Edits to a minibinder against a phasin domain-containing protein

The target was a phasin domain-containing protein from Pseudomonadota.

Target sequence: MSTFEQVSSQFLAFGKTQADAALKAQSLALAGLERIADIELQAFESQVNATVEFLNSFGEIRDFESARTLWPKGFALAKQSAEKAYATSLEVFDVAVKTNEALGTLAKEKIESTNEVLAQQVNAVKGQFEKSSEELVKRVKKAVAK

Starting binder: QSEKEIKKIIKALRKALKSLKKQSKEIEKNADPNDPETPEKLAKIQSDISKLFEALPALKRAFFA

Predicted structure:
């Protein structure tokens, strides 16, 4: 195996490692977006269902007593909607924080892996250069002995 | 009424999101990091999810208007 082939193989491996890190970061960000979309759709579906149930209660008014109970139900709907909006905001924030933490962990791991690959490349080049220098000296000695 | 139509659209959007999540998982599972098509496929999924987000305000306005 020539020194050029060994060095070329190590540069290709380094390039692949950087491409892999970029893809993993894209995947983590996409997973965060997917989760946030799911949270928002679920929250909206819940709000629609609760509103429809309240409107059905409104359509059942037959007398004064039924009308009197509608006011507490409207207030309960407003309170529940505000509580759900707040809870939804906390869930989205938690996903954003966790996504940022995962991206940070990934960045740290790739820095460490890159340093190890570079160190291996330097050692390999040094070893191959030393081997090639020894062979050249042998050839020179052989030629001079003639 | 419009309530039933909006519920049907929400259900369709949730189904579409589930399909996009499945697609992204399959792309990531067999991904070749050096293949330039892989980042493009994932970016397309991200764009489709963003379109789902753009539909939510319009649906909320239609339901609560």

All structures and binding outcomes described here came from a computational model, not from measurement.

The first mutant combined N34H, in the binder's loop, with K60G, in its second helix. Asn34 had rested against target Lys16, and Lys60 against target Phe44. Predicted binding was about the same, so the starting design remained the running best. His34 kept the Lys16 contact, while Gly60 only grazed Phe44, a loss the pair of edits appeared to tolerate.

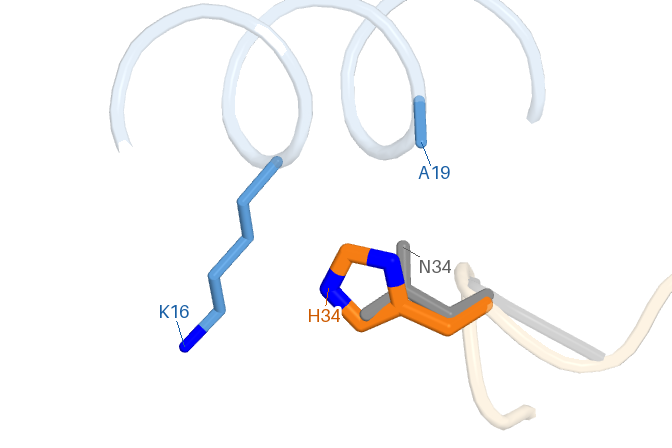
N34H near target Lys16 and Ala19, with the old binder laid onto the new pose, the old side chain gray, the new one orange and target residues blue. The close-ups each come from a single predicted structure, whose polar contacts are dashed; the description keeps to bonds found in a majority of the models.

K7L and K11R came next, both in the binder's first helix. Lys7 had lain against target Val48, and Lys11 had no consistent partner. The modelled interface improved, and this mutant became the running best. Leu7 touched target Val48 and Asn49, and Arg11 formed a salt bridge with target Glu45. Leucine suits a nonpolar neighbor and arginine an acidic one, so either edit could have supplied the gain.

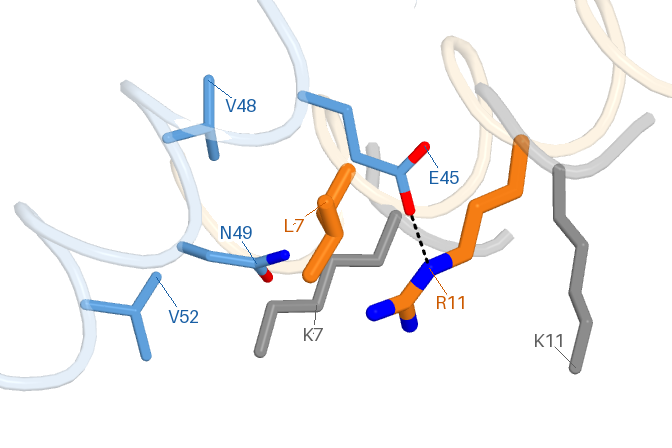
K7L and K11R with target Glu45, Val48, Asn49 and Val52.

In the second helix, T38N was paired with F53Y. Thr38 had touched target Leu23, and Phe53 had covered target Ile36, Ala37 and Glu40. The calculation showed no real preference, and neither edit was kept. Asn38 lost hold of Leu23, while Tyr53 met the same residues as before, its hydroxyl apparently adding little.

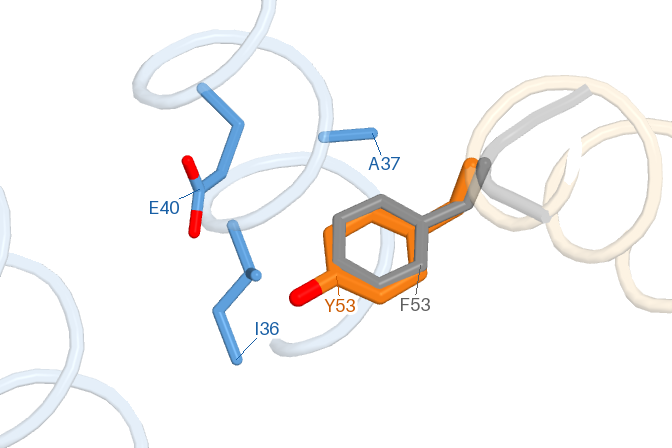
F53Y beside target Ile36, Ala37 and Glu40.

Q46M altered a second-helix glutamine that sat against target Leu30. Predicted affinity hardly moved, and the glutamine stayed. Met46 also met Leu30, but binder Leu42 lost its contact there, so the more hydrophobic side chain may merely have redistributed the packing.

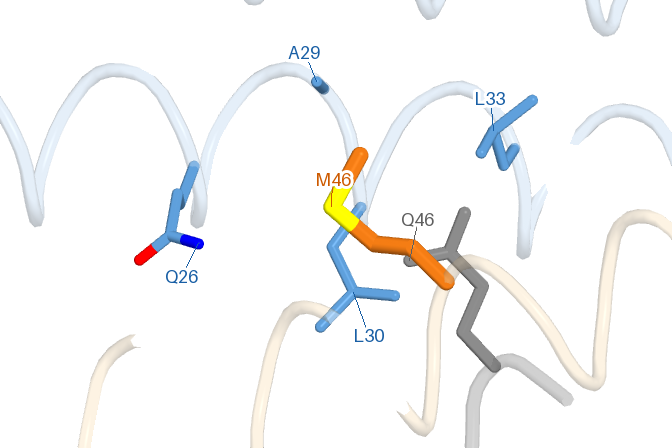
Q46M among target Gln26, Ala29, Leu30 and Leu33.

R14F and A43T changed both helices. Arg14 had formed salt bridges with target Asp38 and Glu45 while lying along Leu41 and Gln42, whereas Ala43 had only brushed target Gln26. The modelled interface deteriorated sharply, and the mutant was discarded. Phe14 lay against target Leu41, Gln42 and Glu45, and Thr43 gained a hydrogen bond to Gln26. The likeliest cause was replacing a positive charge between acidic side chains with a nonpolar ring, although R14F was not tested alone.

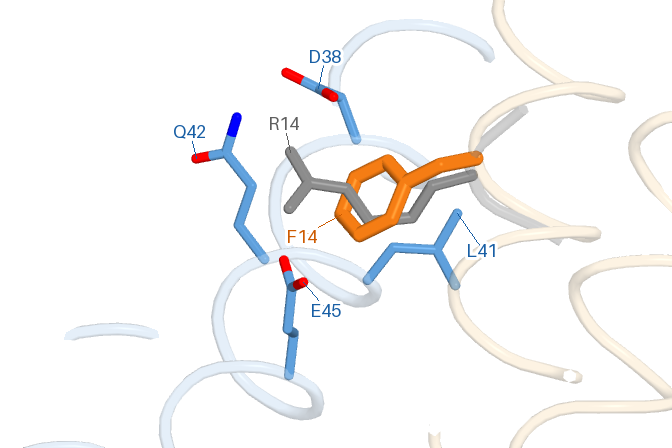
R14F with target Asp38, Leu41, Gln42 and Glu45.

E3P replaced a glutamate near the start of the first helix that touched target Leu55. Predicted affinity increased, making this the running best. Pro3 kept the Leu55 contact, and binder Ile6 now reached target Val48. Proline is well tolerated in a helix's first turn, and it probably suited this nonpolar patch better than a charged side chain.

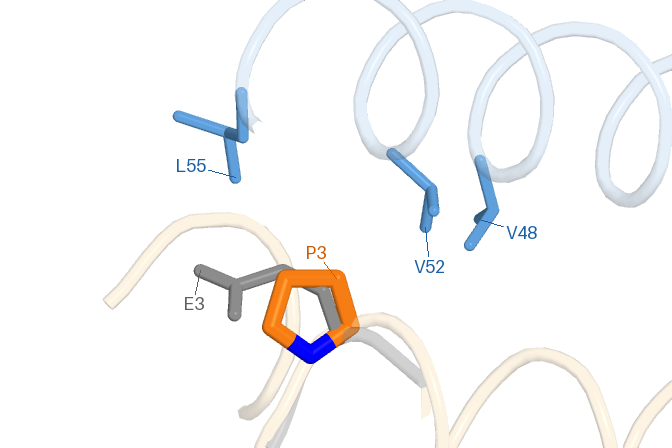
E3P near target Val48, Val52 and Leu55, with the old binder laid onto the new pose.

One turn along, I6T edited the isoleucine resting on target Phe44 and Val48. The calculation rated the mutant level with the running best, which was retained. Thr6 held Phe44 but not Val48, suggesting that this Val48 contact was dispensable.

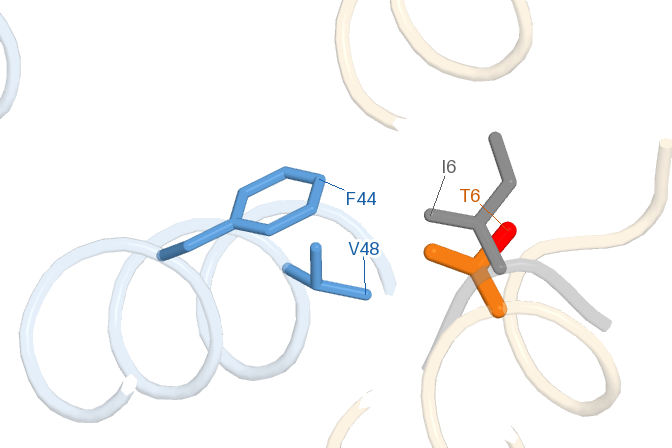
I6T next to target Phe44 and Val48.

S24A removed a first-helix hydroxyl that hydrogen-bonded to target Glu34. Predicted binding was essentially unchanged, and the edit was not adopted. Ala24 made only glancing contact with target Leu30. The hydrogen bond seemed to contribute little, perhaps because water could replace it.

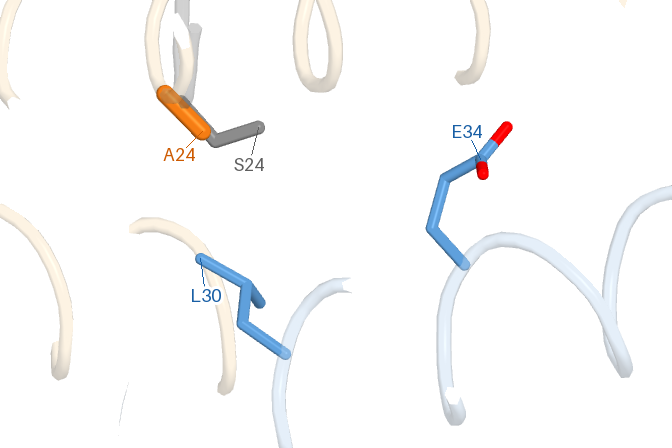
S24A with target Leu30 and Glu34.

E28L and P39N lay on either side of the binder's loop. Glu28 had hydrogen-bonded to target Ser27, and the Pro39 backbone to target Gln26. The modelled interface was no better or worse, so both were left behind. Leu28 still touched Ser27, and Asn39 skimmed target Leu23 and Gln26. Both hydrogen bonds were gone without evident cost.

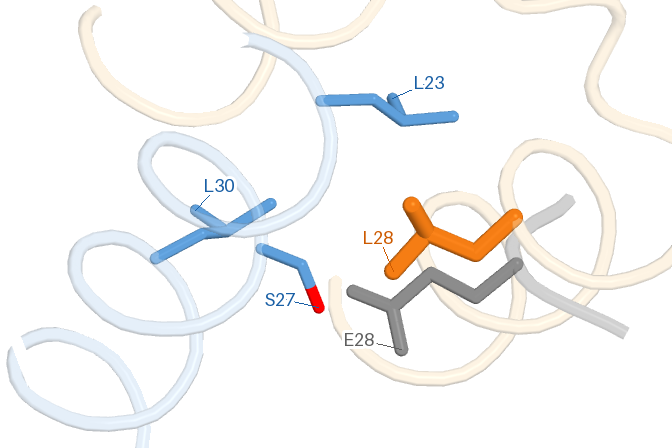
E28L facing target Leu23, Ser27 and Leu30.

K60M changed the second-helix lysine, which in the running best lay on target Phe44 and formed a salt bridge with Glu40. Predicted binding was weaker, and the lysine stayed. Met60 preserved the Phe44 contact but could not pair with Glu40, which plausibly explains the drop. The earlier K60G mutant had shown no such penalty, but it came from the starting design, where this bridge was not seen.

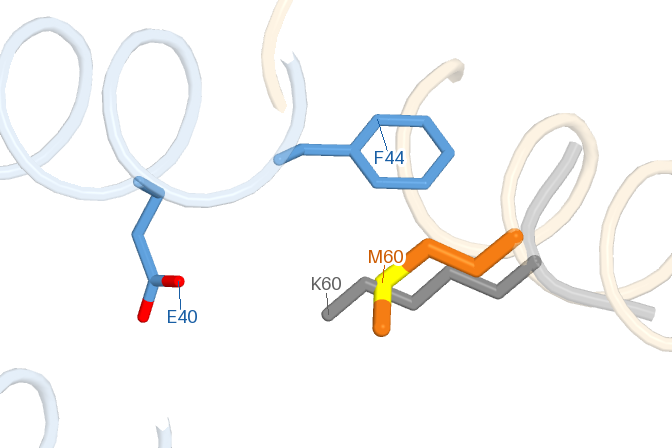
K60M beside target Glu40 and Phe44.

I45V and R61K were conservative second-helix edits. Ile45 had touched target Leu30, and Arg61 had no regular contact with the target. Predicted affinity held steady, and the running best stood. Val45 still reached Leu30 and Lys61 remained unengaged, consistent with the flat result.

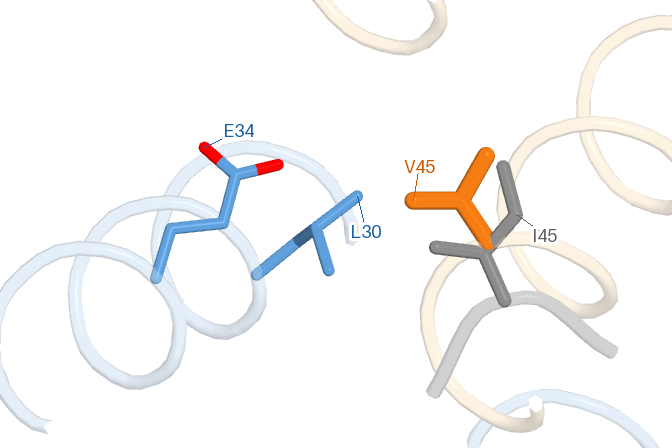
I45V near target Leu30 and Glu34.

Another mutant joined L13F to E28L in the first helix. Leu13 had rested on target Leu41, and Glu28 had its hydrogen bond to target Ser27. The calculation neither favored nor disfavored the pair, and it was set aside. Phe13 stayed on Leu41, while Leu28 touched target Leu23 and Ser27. Extra hydrophobic bulk seemed to fit at both positions without helping.

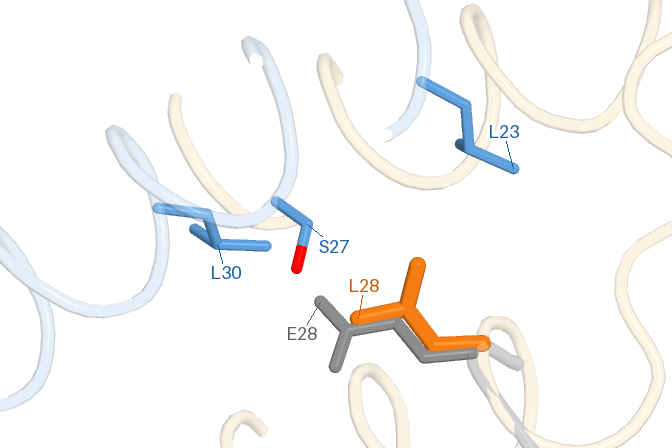
E28L with target Leu23, Ser27 and Leu30.

R11Q and L20M also fell in the first helix. Arg11 had been salt-bridged to target Glu45, and Leu20 had lightly brushed target Glu34. Predicted binding stayed much as it was, and neither edit was carried forward. Gln11 hydrogen-bonded to Glu45, and Met20 remained marginal. A neutral polar partner for Glu45 therefore appeared adequate at position 11.

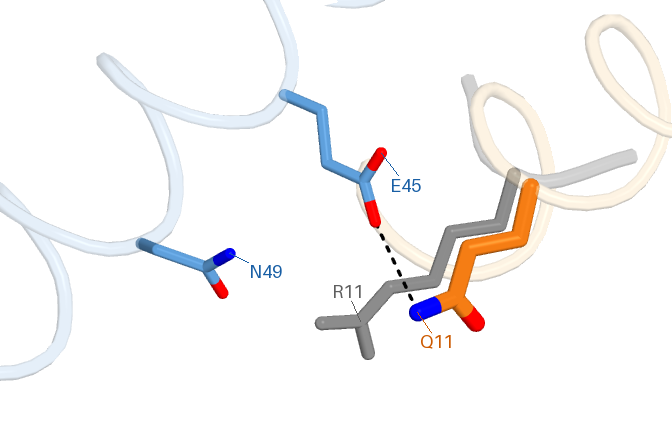
R11Q with target Glu45 and Asn49.

I10M and L13M placed methionines in the first helix, where Ile10 had contacted target Phe44, Glu45 and Val48, and Leu13 had met target Leu41. This mutant was disfavored by the calculation and dropped. Met10 exchanged Val48 for Leu41, which Met13 also touched, and binder Leu17 lost its contact with Leu41. The flexible methionines may have crowded that spot. Since position 13 had accepted phenylalanine, I10M was the stronger suspect, though it was not isolated.

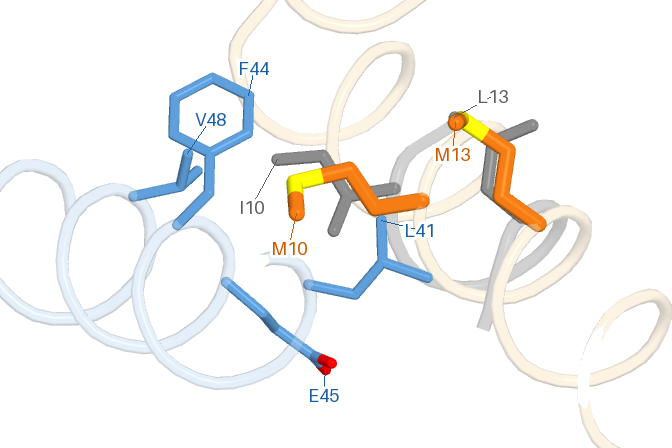
I10M and L13M against target Leu41, Phe44, Glu45 and Val48.

K21H in the first helix accompanied F63W near the end of the second. Lys21 had touched target Glu34, and Phe63 had nestled among target Phe44, Gln47, Val48 and Thr51. Predicted affinity decreased, leaving the running best in place. His21 added a hydrogen bond to Glu34, but Trp63 lost Gln47, and binder Ile6 and Ile10 both lost Val48. The larger ring may have disturbed this cluster, or the loss of lysine's charge may have mattered.

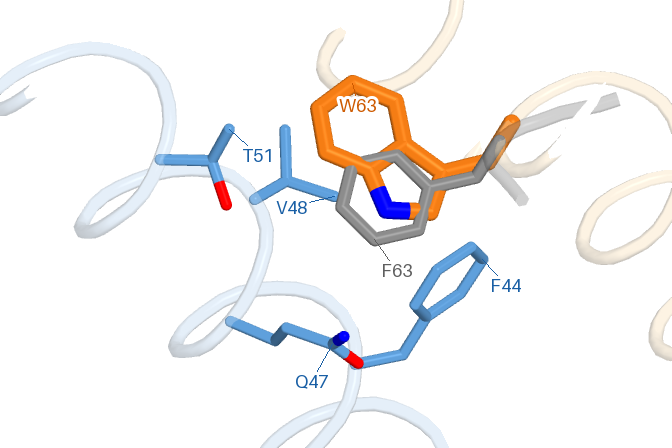
F63W among target Phe44, Gln47, Val48 and Thr51.

K4H and F64M edited opposite ends of the binder. Lys4 had lain against target Val52, while Phe64 had only grazed target Gln47. The modelled interface was of similar quality, and the edits were not kept. His4 scarcely reached Val52 and Met64 had no stable contact, suggesting that both positions were peripheral.

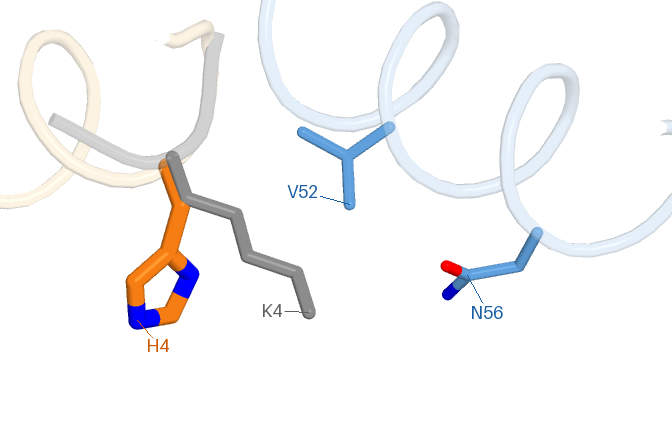
K4H near target Val52 and Asn56.

I10V and F53L each shortened a hydrophobic side chain, one per helix. Ile10 had met target Phe44, Glu45 and Val48, and Phe53 had met target Ile36, Ala37, Glu40 and Leu136. Predicted binding was stronger, and this mutant took over as the running best. Val10 retained Phe44 and Glu45, Leu53 retained Ala37 and Glu40, and binder Arg11 gained a hydrogen bond to target Asn49. Smaller side chains may have let the helices seat better, but the contacts did not clearly explain the gain or assign it to either edit.

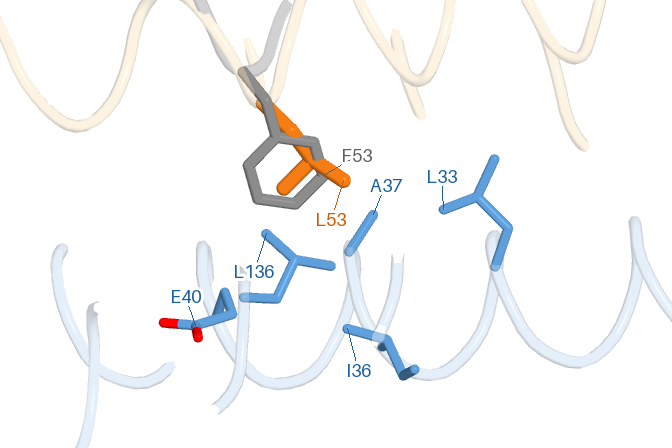
F53L with target Leu33, Ile36, Ala37, Glu40 and Leu136.

K4E and N34R altered charges in the first helix and the loop, where Lys4 had touched target Val52 and Asn34 target Lys16. Predicted affinity was little changed, and the running best was retained. Glu4 still lay on Val52, while Arg34 had no lasting contact, possibly being repelled by Lys16. Neither position seemed particular about charge.

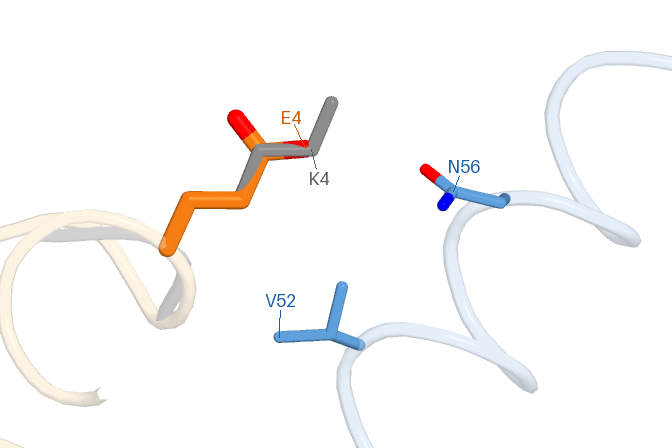
K4E beside target Val52 and Asn56.

R11F and L42F put an aromatic ring in each helix. Arg11 had made a salt bridge to target Glu45 and a hydrogen bond to Asn49, and Leu42 had rested on target Gln26 and Leu30. The modelled interface deteriorated, and the mutant was rejected. Phe11 made no sustained contact, whereas Phe42 kept its neighbors and added target Leu23. Losing the polar interactions at position 11 was the more probable cause, though L42F could have contributed.

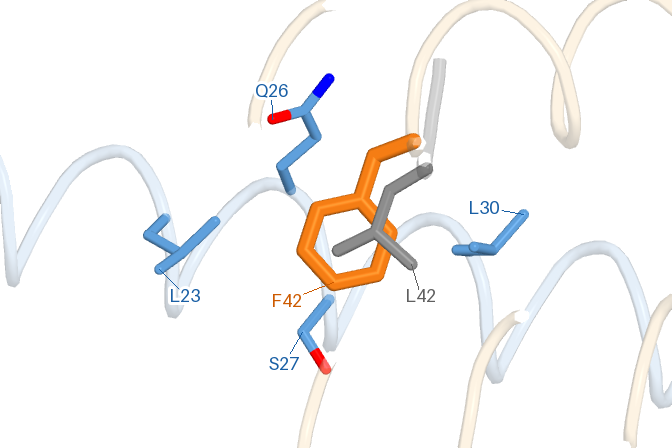
L42F with target Leu23, Gln26, Ser27 and Leu30.

The best design overall carried E3P, K7L, I10V, K11R and F53L. The calculation favored it over the starting design by a wide margin, and its interface was predicted with confidence.

Final binder: QSPKEILKIVRALRKALKSLKKQSKEIEKNADPNDPETPEKLAKIQSDISKLLEALPALKRAFFA

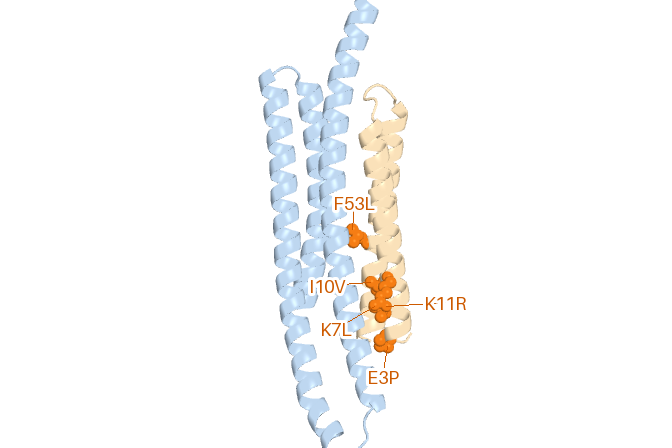
The final complex, with the target pale blue, the binder pale orange and side chains that differ from the start as orange spheres.

Against this target, the predictions favor moderately sized hydrophobic side chains along its nonpolar helical stripe. In the binder's first helix, Pro3, Leu7, Val10, Leu13 and Leu17 cover the stretch from target Leu55 back to Ala37. In the second, Leu42, Ile45 and Ile49 meet target Leu30 or Leu33, Leu53 sits on Ala37, and Leu56, Leu59 and Phe63 gather around Phe44. Several of these were never varied, so their importance is inferred from contacts alone.

The predictions also favor charged or polar partners for the target's acidic residues: binder Arg14 for Asp38 and Glu45, Lys60 for Glu40, Lys21 near Glu34 and Asp38, and arginine or glutamine at position 11 for Glu45. They argue against aromatic rings at binder positions 11 and 14, methionine at 60, paired methionines at 10 and 13, and tryptophan at 63 with histidine at 21, although only K60M among these was tested alone. Binder positions 4, 24, 28, 34 and 64 appear permissive, with little predicted gain or loss in the mutants tried.